Mutations in a minibinder designed against nitronate monooxygenase

The target, nitronate monooxygenase from Pseudomonadota: MKTAVTEMFGIEAPIFAFSHCRDVVAAVSKAGGMGVLGAAWMTPEHLEQELKWIDDHVDGKPYGVDMVFAAKAEAIDIGTNPRNVVGKQQYDFINGLMSEDGVPELPTSEVEGWYREYAENLSFTQEKSEALLDVAMKFPIKFMVSALGLAPKHIIDRMHAANIKVGALIGSAKHARKQVEAGVDVIIAQGSEAGGHVGTVSSMVLWPEVVDAIAPVPVLAAGGVGRGRQMAAAMALGAQGVWTGSVWLGTVESELNPDLREVLYDASSEDALITYGYTGKPCRSLRSKFTDAWARDDAPAPLGVPYQSILSGEPFRRAERAHRKDWMTYAARPDRRPTQGTDDREGSGLRHGVGILRYDGTP

The starting binder, of 82 residues: GDDGKLSEALLEEAEQQMRQYLEEDFGMDPDSPEAKFLMRVFMIFVKDFFDDKKKMSKEELKEALKAVVRRMKEIFDAFLSS

The site on the target includes a largely nonpolar helical face (Val24, Ala27, Val28, Ala31), neighboring strands carrying Ala17, Thr244 and Gly245, and a stretch from Trp248 to Glu255. Charged residues such as Asp23, Lys30 and Arg336 lie around it. The binder engages the site mainly through its second and third helices. All structures and binding effects here come from computation, not experiment. Each round tests a mutation in the template, the best design so far.

1. Proline is put in place of Glu74, in the binder's third helix. The glutamate touches the target's Leu350 and lies near the like charge of Glu253. The predicted effect is strongly negative, and no reliable bound arrangement emerges. Proline lacks a backbone amide hydrogen, so it probably disrupts the helix. The template is kept.

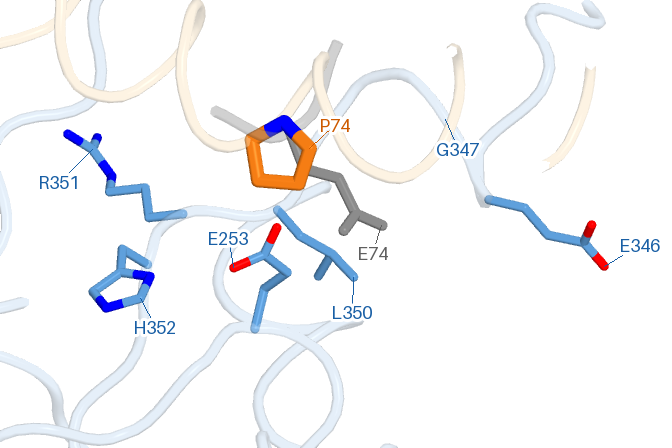
Proline in place of Glu74, overlaid on the template's pose near target Glu253 and Leu350, with the old side chain gray, the new one orange and target residues blue. In every panel, a dashed line is a polar contact in that particular model; the text follows the consensus of the predictions, so the two can differ.

2. Lysine goes in place of Ile44, a second-helix residue resting against the target's Ala27, Lys30 and Ala31. Computed binding goes down, and the mutation is dropped. Lysine still meets Ala27 and Lys30 but loses Ala31. It probably covers this small patch less well, and it brings a positive charge close to Lys30.

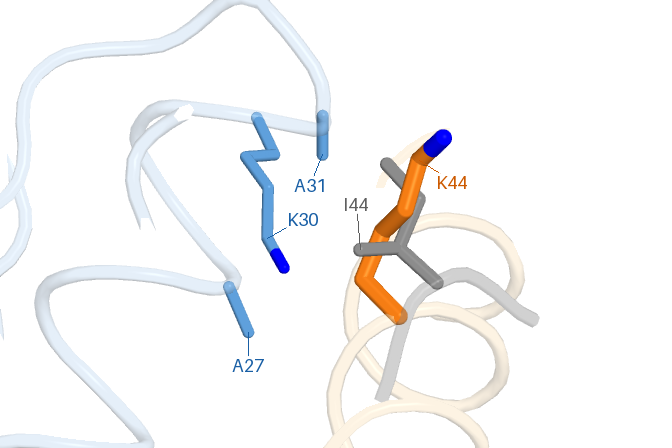
Lysine in place of Ile44, with target Ala27, Lys30 and Ala31.

3. The binder receives glutamate in place of its terminal Ser82, which hydrogen-bonds to the target's Thr244 and the backbone of Gly245. This is predicted to weaken binding, so serine stays. The binder moves, and the glutamate lies against Gly245 and Arg333, with backbone hydrogen bonds to Gly224 and Arg333. These apparently do not make up for the bonds formed by the smaller serine.

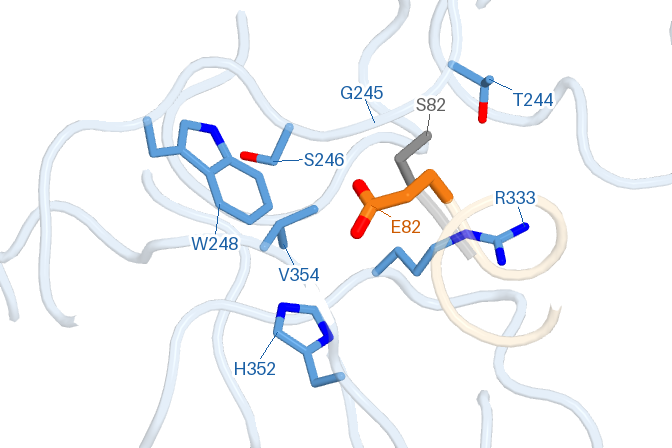
Glutamate in place of Ser82, near target Thr244, Gly245 and Arg333.

4. Threonine is tried in place of Phe79, in the third helix. The phenylalanine nestles among the target's Ala17, Val24, Val28, Thr244 and Gly245, and shares a backbone hydrogen bond with Thr244. The mutation is heavily disfavored by the calculation and is discarded. No dependable complex is obtained, likely because a short, polar side chain cannot fill this largely nonpolar pocket.

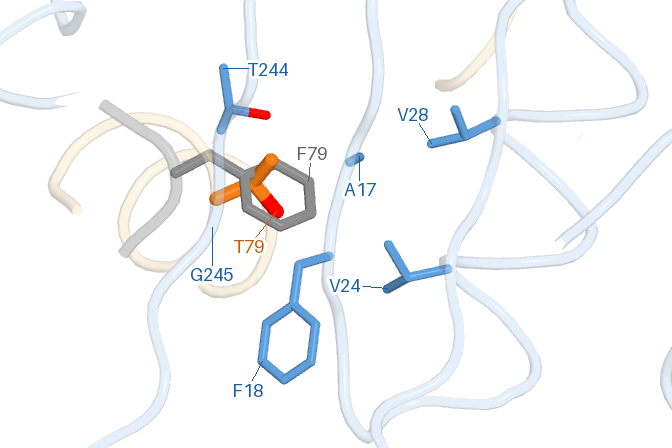
Threonine in place of Phe79, with target Ala17, Val24, Val28 and Thr244.

5. This round puts histidine in place of Arg71, a third-helix residue that forms a salt bridge with the target's Asp23. The predicted effect is negative, and the template stands. The binder repositions, with histidine touching Leu249, Thr251 and Val252 and hydrogen-bonding to the backbone of Gly250. The binder's Val68 also reaches Val252. A small polar ring seems to gain too little here to repay the lost salt bridge.

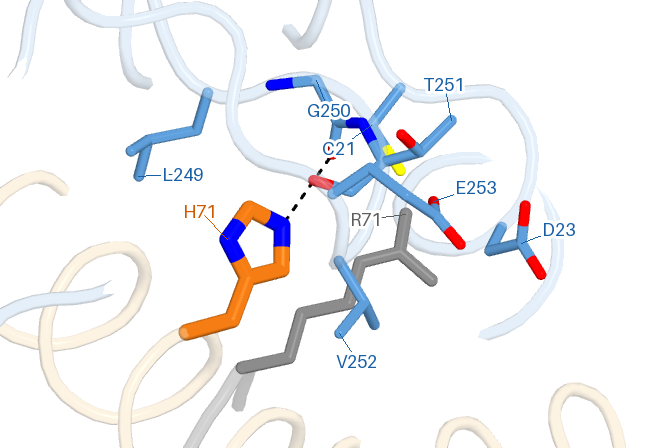
Histidine in place of Arg71, among target Asp23, Leu249, Gly250, Thr251 and Val252.

6. Methionine is introduced in place of Phe79, the ring in the pocket between the target's Val24, Val28 and Thr244. Computed binding is essentially unchanged, and phenylalanine is retained. Methionine only grazes Ala17, Thr244 and Gly245. Its length and nonpolar character may let it serve where threonine cannot, though such light contact does not fully explain the tolerance.

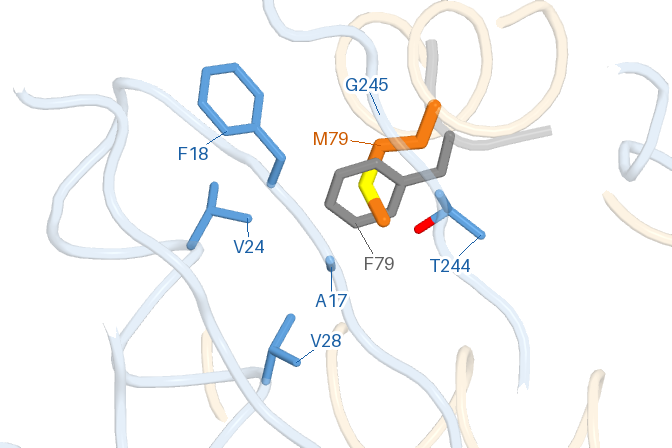
Methionine in place of Phe79, with target Ala17, Thr244 and Gly245.

7. Phenylalanine goes in place of Arg71, again removing the salt-bridge partner of the target's Asp23. This is predicted to strengthen binding, and the variant becomes the template. The binder settles into a new position, with the ring against Cys21, Val24, Thr251 and Val252, while its Phe45 gains contact with Val252. The comparison with histidine suggests that a larger, nonpolar ring buries enough surface to outweigh the lost charge pair.

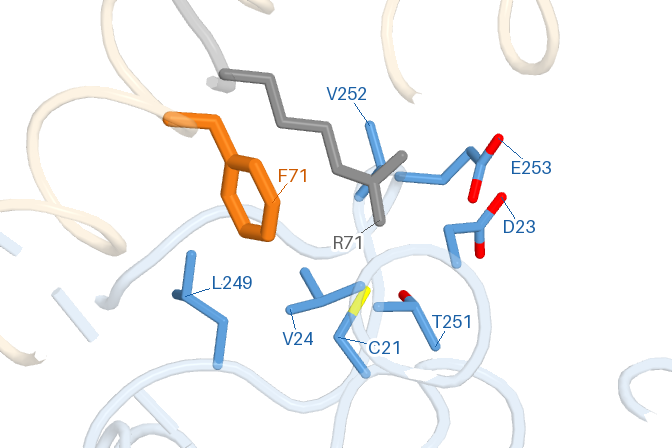
Phenylalanine in place of Arg71, with target Cys21, Asp23, Val24, Thr251 and Val252.

8. The second helix receives leucine in place of Phe49, which in the current template leans on the target's Val252. Computed binding falls sharply, so the mutation is set aside. Leucine also touches Val252, but the binder is displaced. That contact alone does not account for so large a loss; the ring may help brace the binder's own helices.

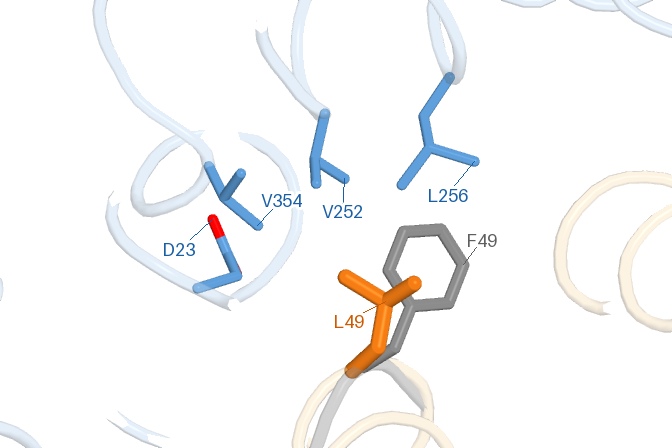
Leucine in place of Phe49 near target Val252, with the old binder overlaid on the new pose.

9. Tryptophan is tested in place of Ile44, which covers the target's Ala27, Lys30 and Ala31. The predicted effect is about neutral, and isoleucine remains. Tryptophan keeps those contacts and adds a hydrogen bond to the backbone of Lys30. Elsewhere, the binder's Asp48 meets the target's His57, while its Asp77 loses a salt bridge to Arg336. The position evidently has room for bulk, and the gains and losses may cancel.

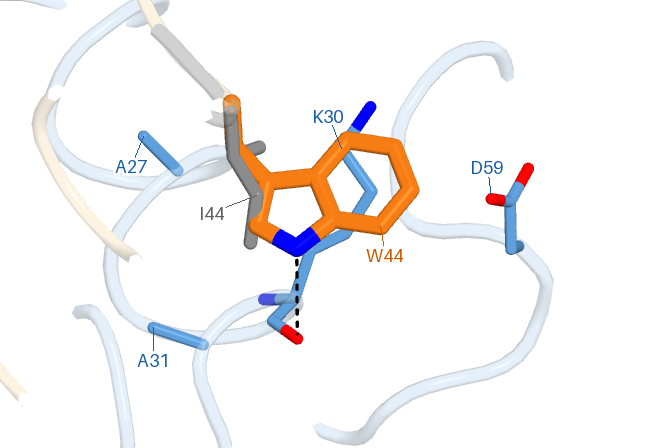
Tryptophan in place of Ile44 beside target Ala27, Lys30 and Ala31, with the old binder overlaid on the new pose.

10. Valine in place of Ile44 shortens the side chain lying over the target's Ala27, Lys30 and Ala31 by one carbon. The mutation is predicted to destabilize the complex and is not kept. Contact with Ala31 disappears, and the binder's Phe45 parts from the target's Val252. Both disfavored residues at this position, lysine and valine, miss Ala31, whereas isoleucine and tryptophan reach it. Covering that alanine therefore appears to matter.

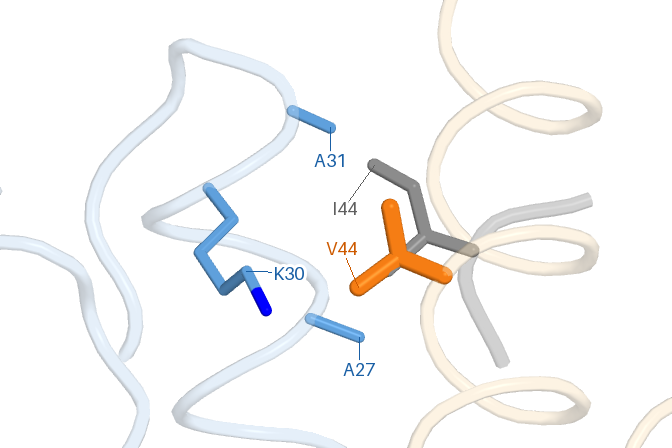
Valine in place of Ile44, with target Ala27, Lys30 and Ala31.

11. The third helix takes glutamate in place of Asp77, which lies against the target's Arg336 and forms a salt bridge with it. Computed binding hardly moves, leaving the template as it is. The glutamate makes no lasting contact with the target. The original salt bridge probably contributes little, as is common for charge pairs exposed to water.

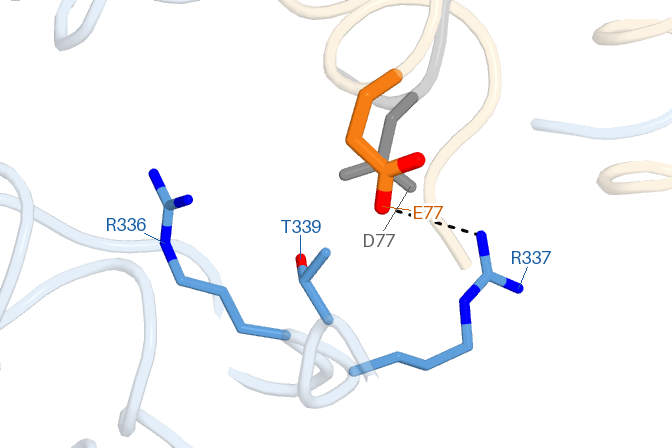
Glutamate in place of Asp77, near target Arg336.

12. Asparagine is put in place of Glu74, which in this template only brushes the target's Leu249, Arg261 and Arg336. The calculation favors the mutation, and it is carried forward. Asparagine rests against Trp248. The binder's Arg70 gains a salt bridge to the target's Glu255, its Ala67 touches the same residue, and its Glu34 hydrogen-bonds to the backbone of Met231, although its Val41 leaves Ala31. A shorter, neutral side chain may let the helix sit closer to Trp248 and the acidic Glu255 without the backbone strain expected of proline.

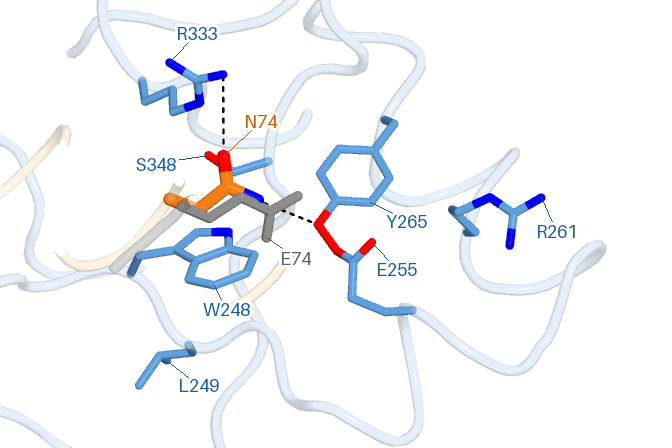
Asparagine in place of Glu74, with target Trp248, Leu249, Glu255 and Arg261.

13. Methionine in place of Phe79 is tested on the updated template, where the ring contacts the target's Ala17, Thr244, Gly245 and Ser246. Here it is predicted to weaken binding, and phenylalanine stays. Methionine holds only Thr244, backbone hydrogen bond included, and the binder shifts. Its Glu34 loses the target's Val225 and Met231, and its Asp52 loses a hydrogen bond to His57. The current arrangement seems to depend more on the rigid ring than that of round 6 did, so tolerance need not transfer between templates.

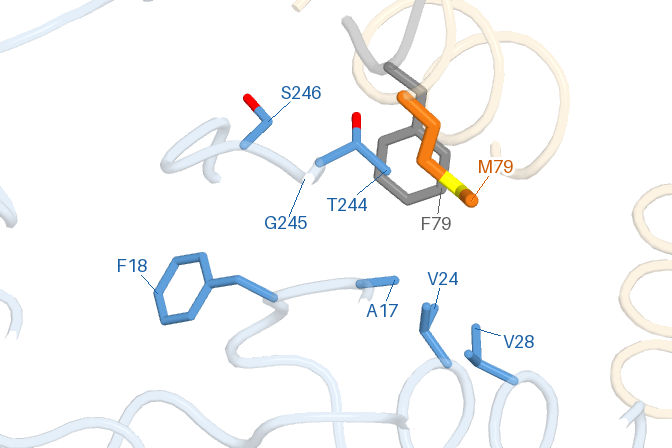
Methionine in place of Phe79, with target Ala17, Thr244, Gly245 and Ser246.

14. The first helix receives methionine in place of Phe26, which lies against the target's Arg227. Predicted binding stays about level, and the mutation is not adopted. Methionine finds no consistent partner. The binder's Glu34 also loses the target's Val225 and Met231, and its Leu80 loses Val225. These contacts appear to be minor, which suggests that the similar losses at Glu34 are not the main cause of the outcome in round 13.

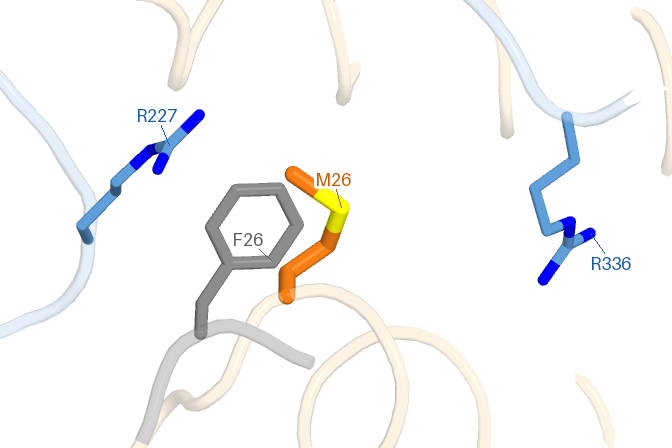
Methionine in place of Phe26, near target Arg227 and Arg336.

The best design is the template from round 12, with phenylalanine in place of Arg71 and asparagine in place of Glu74. Its interface is modelled with confidence, and its predicted binding is far better than that of the starting binder.

The final sequence: GDDGKLSEALLEEAEQQMRQYLEEDFGMDPDSPEAKFLMRVFMIFVKDFFDDKKKMSKEELKEALKAVVRFMKNIFDAFLSS

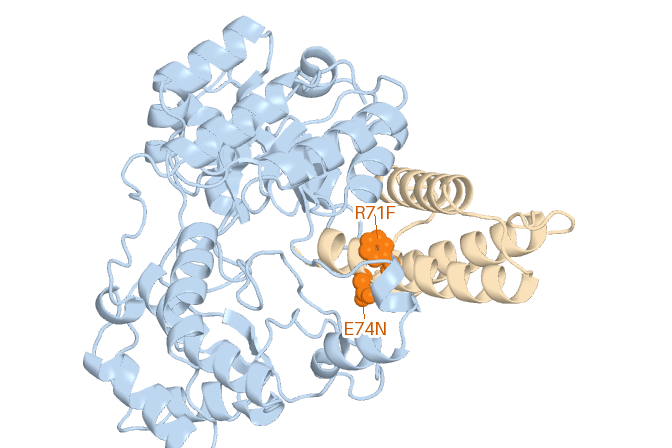
The final complex, with the target pale blue, the binder pale orange and the mutated side chains, Phe71 and Asn74, as orange spheres.

The predictions favor a binder that brings aromatic rings to this target's nonpolar patches. The binder's Phe79 fills the pocket by Ala17 and Thr244, its Phe71 lies among Cys21, Val24, Trp248 and Val252, and its Phe49 adjoins Val252. Position 44 needs a largely nonpolar side chain that reaches the target's Ala31. Among the residues tried, neutral asparagine best suits position 74, beside Trp248, and small, hydrogen-bonding serine suits position 82, beside Thr244. The binder's Phe37, Val41, Phe45 and Ile75 add nonpolar contact, and its Asp48 and Arg70 pair with the target's Lys30 and Glu255, though none of these is tested by mutation. Positions 26 and 77 tolerate conservative changes. The calculations argue against proline at 74, smaller side chains at 49 or 79, lysine or valine at 44, histidine at 71 and glutamate at 82.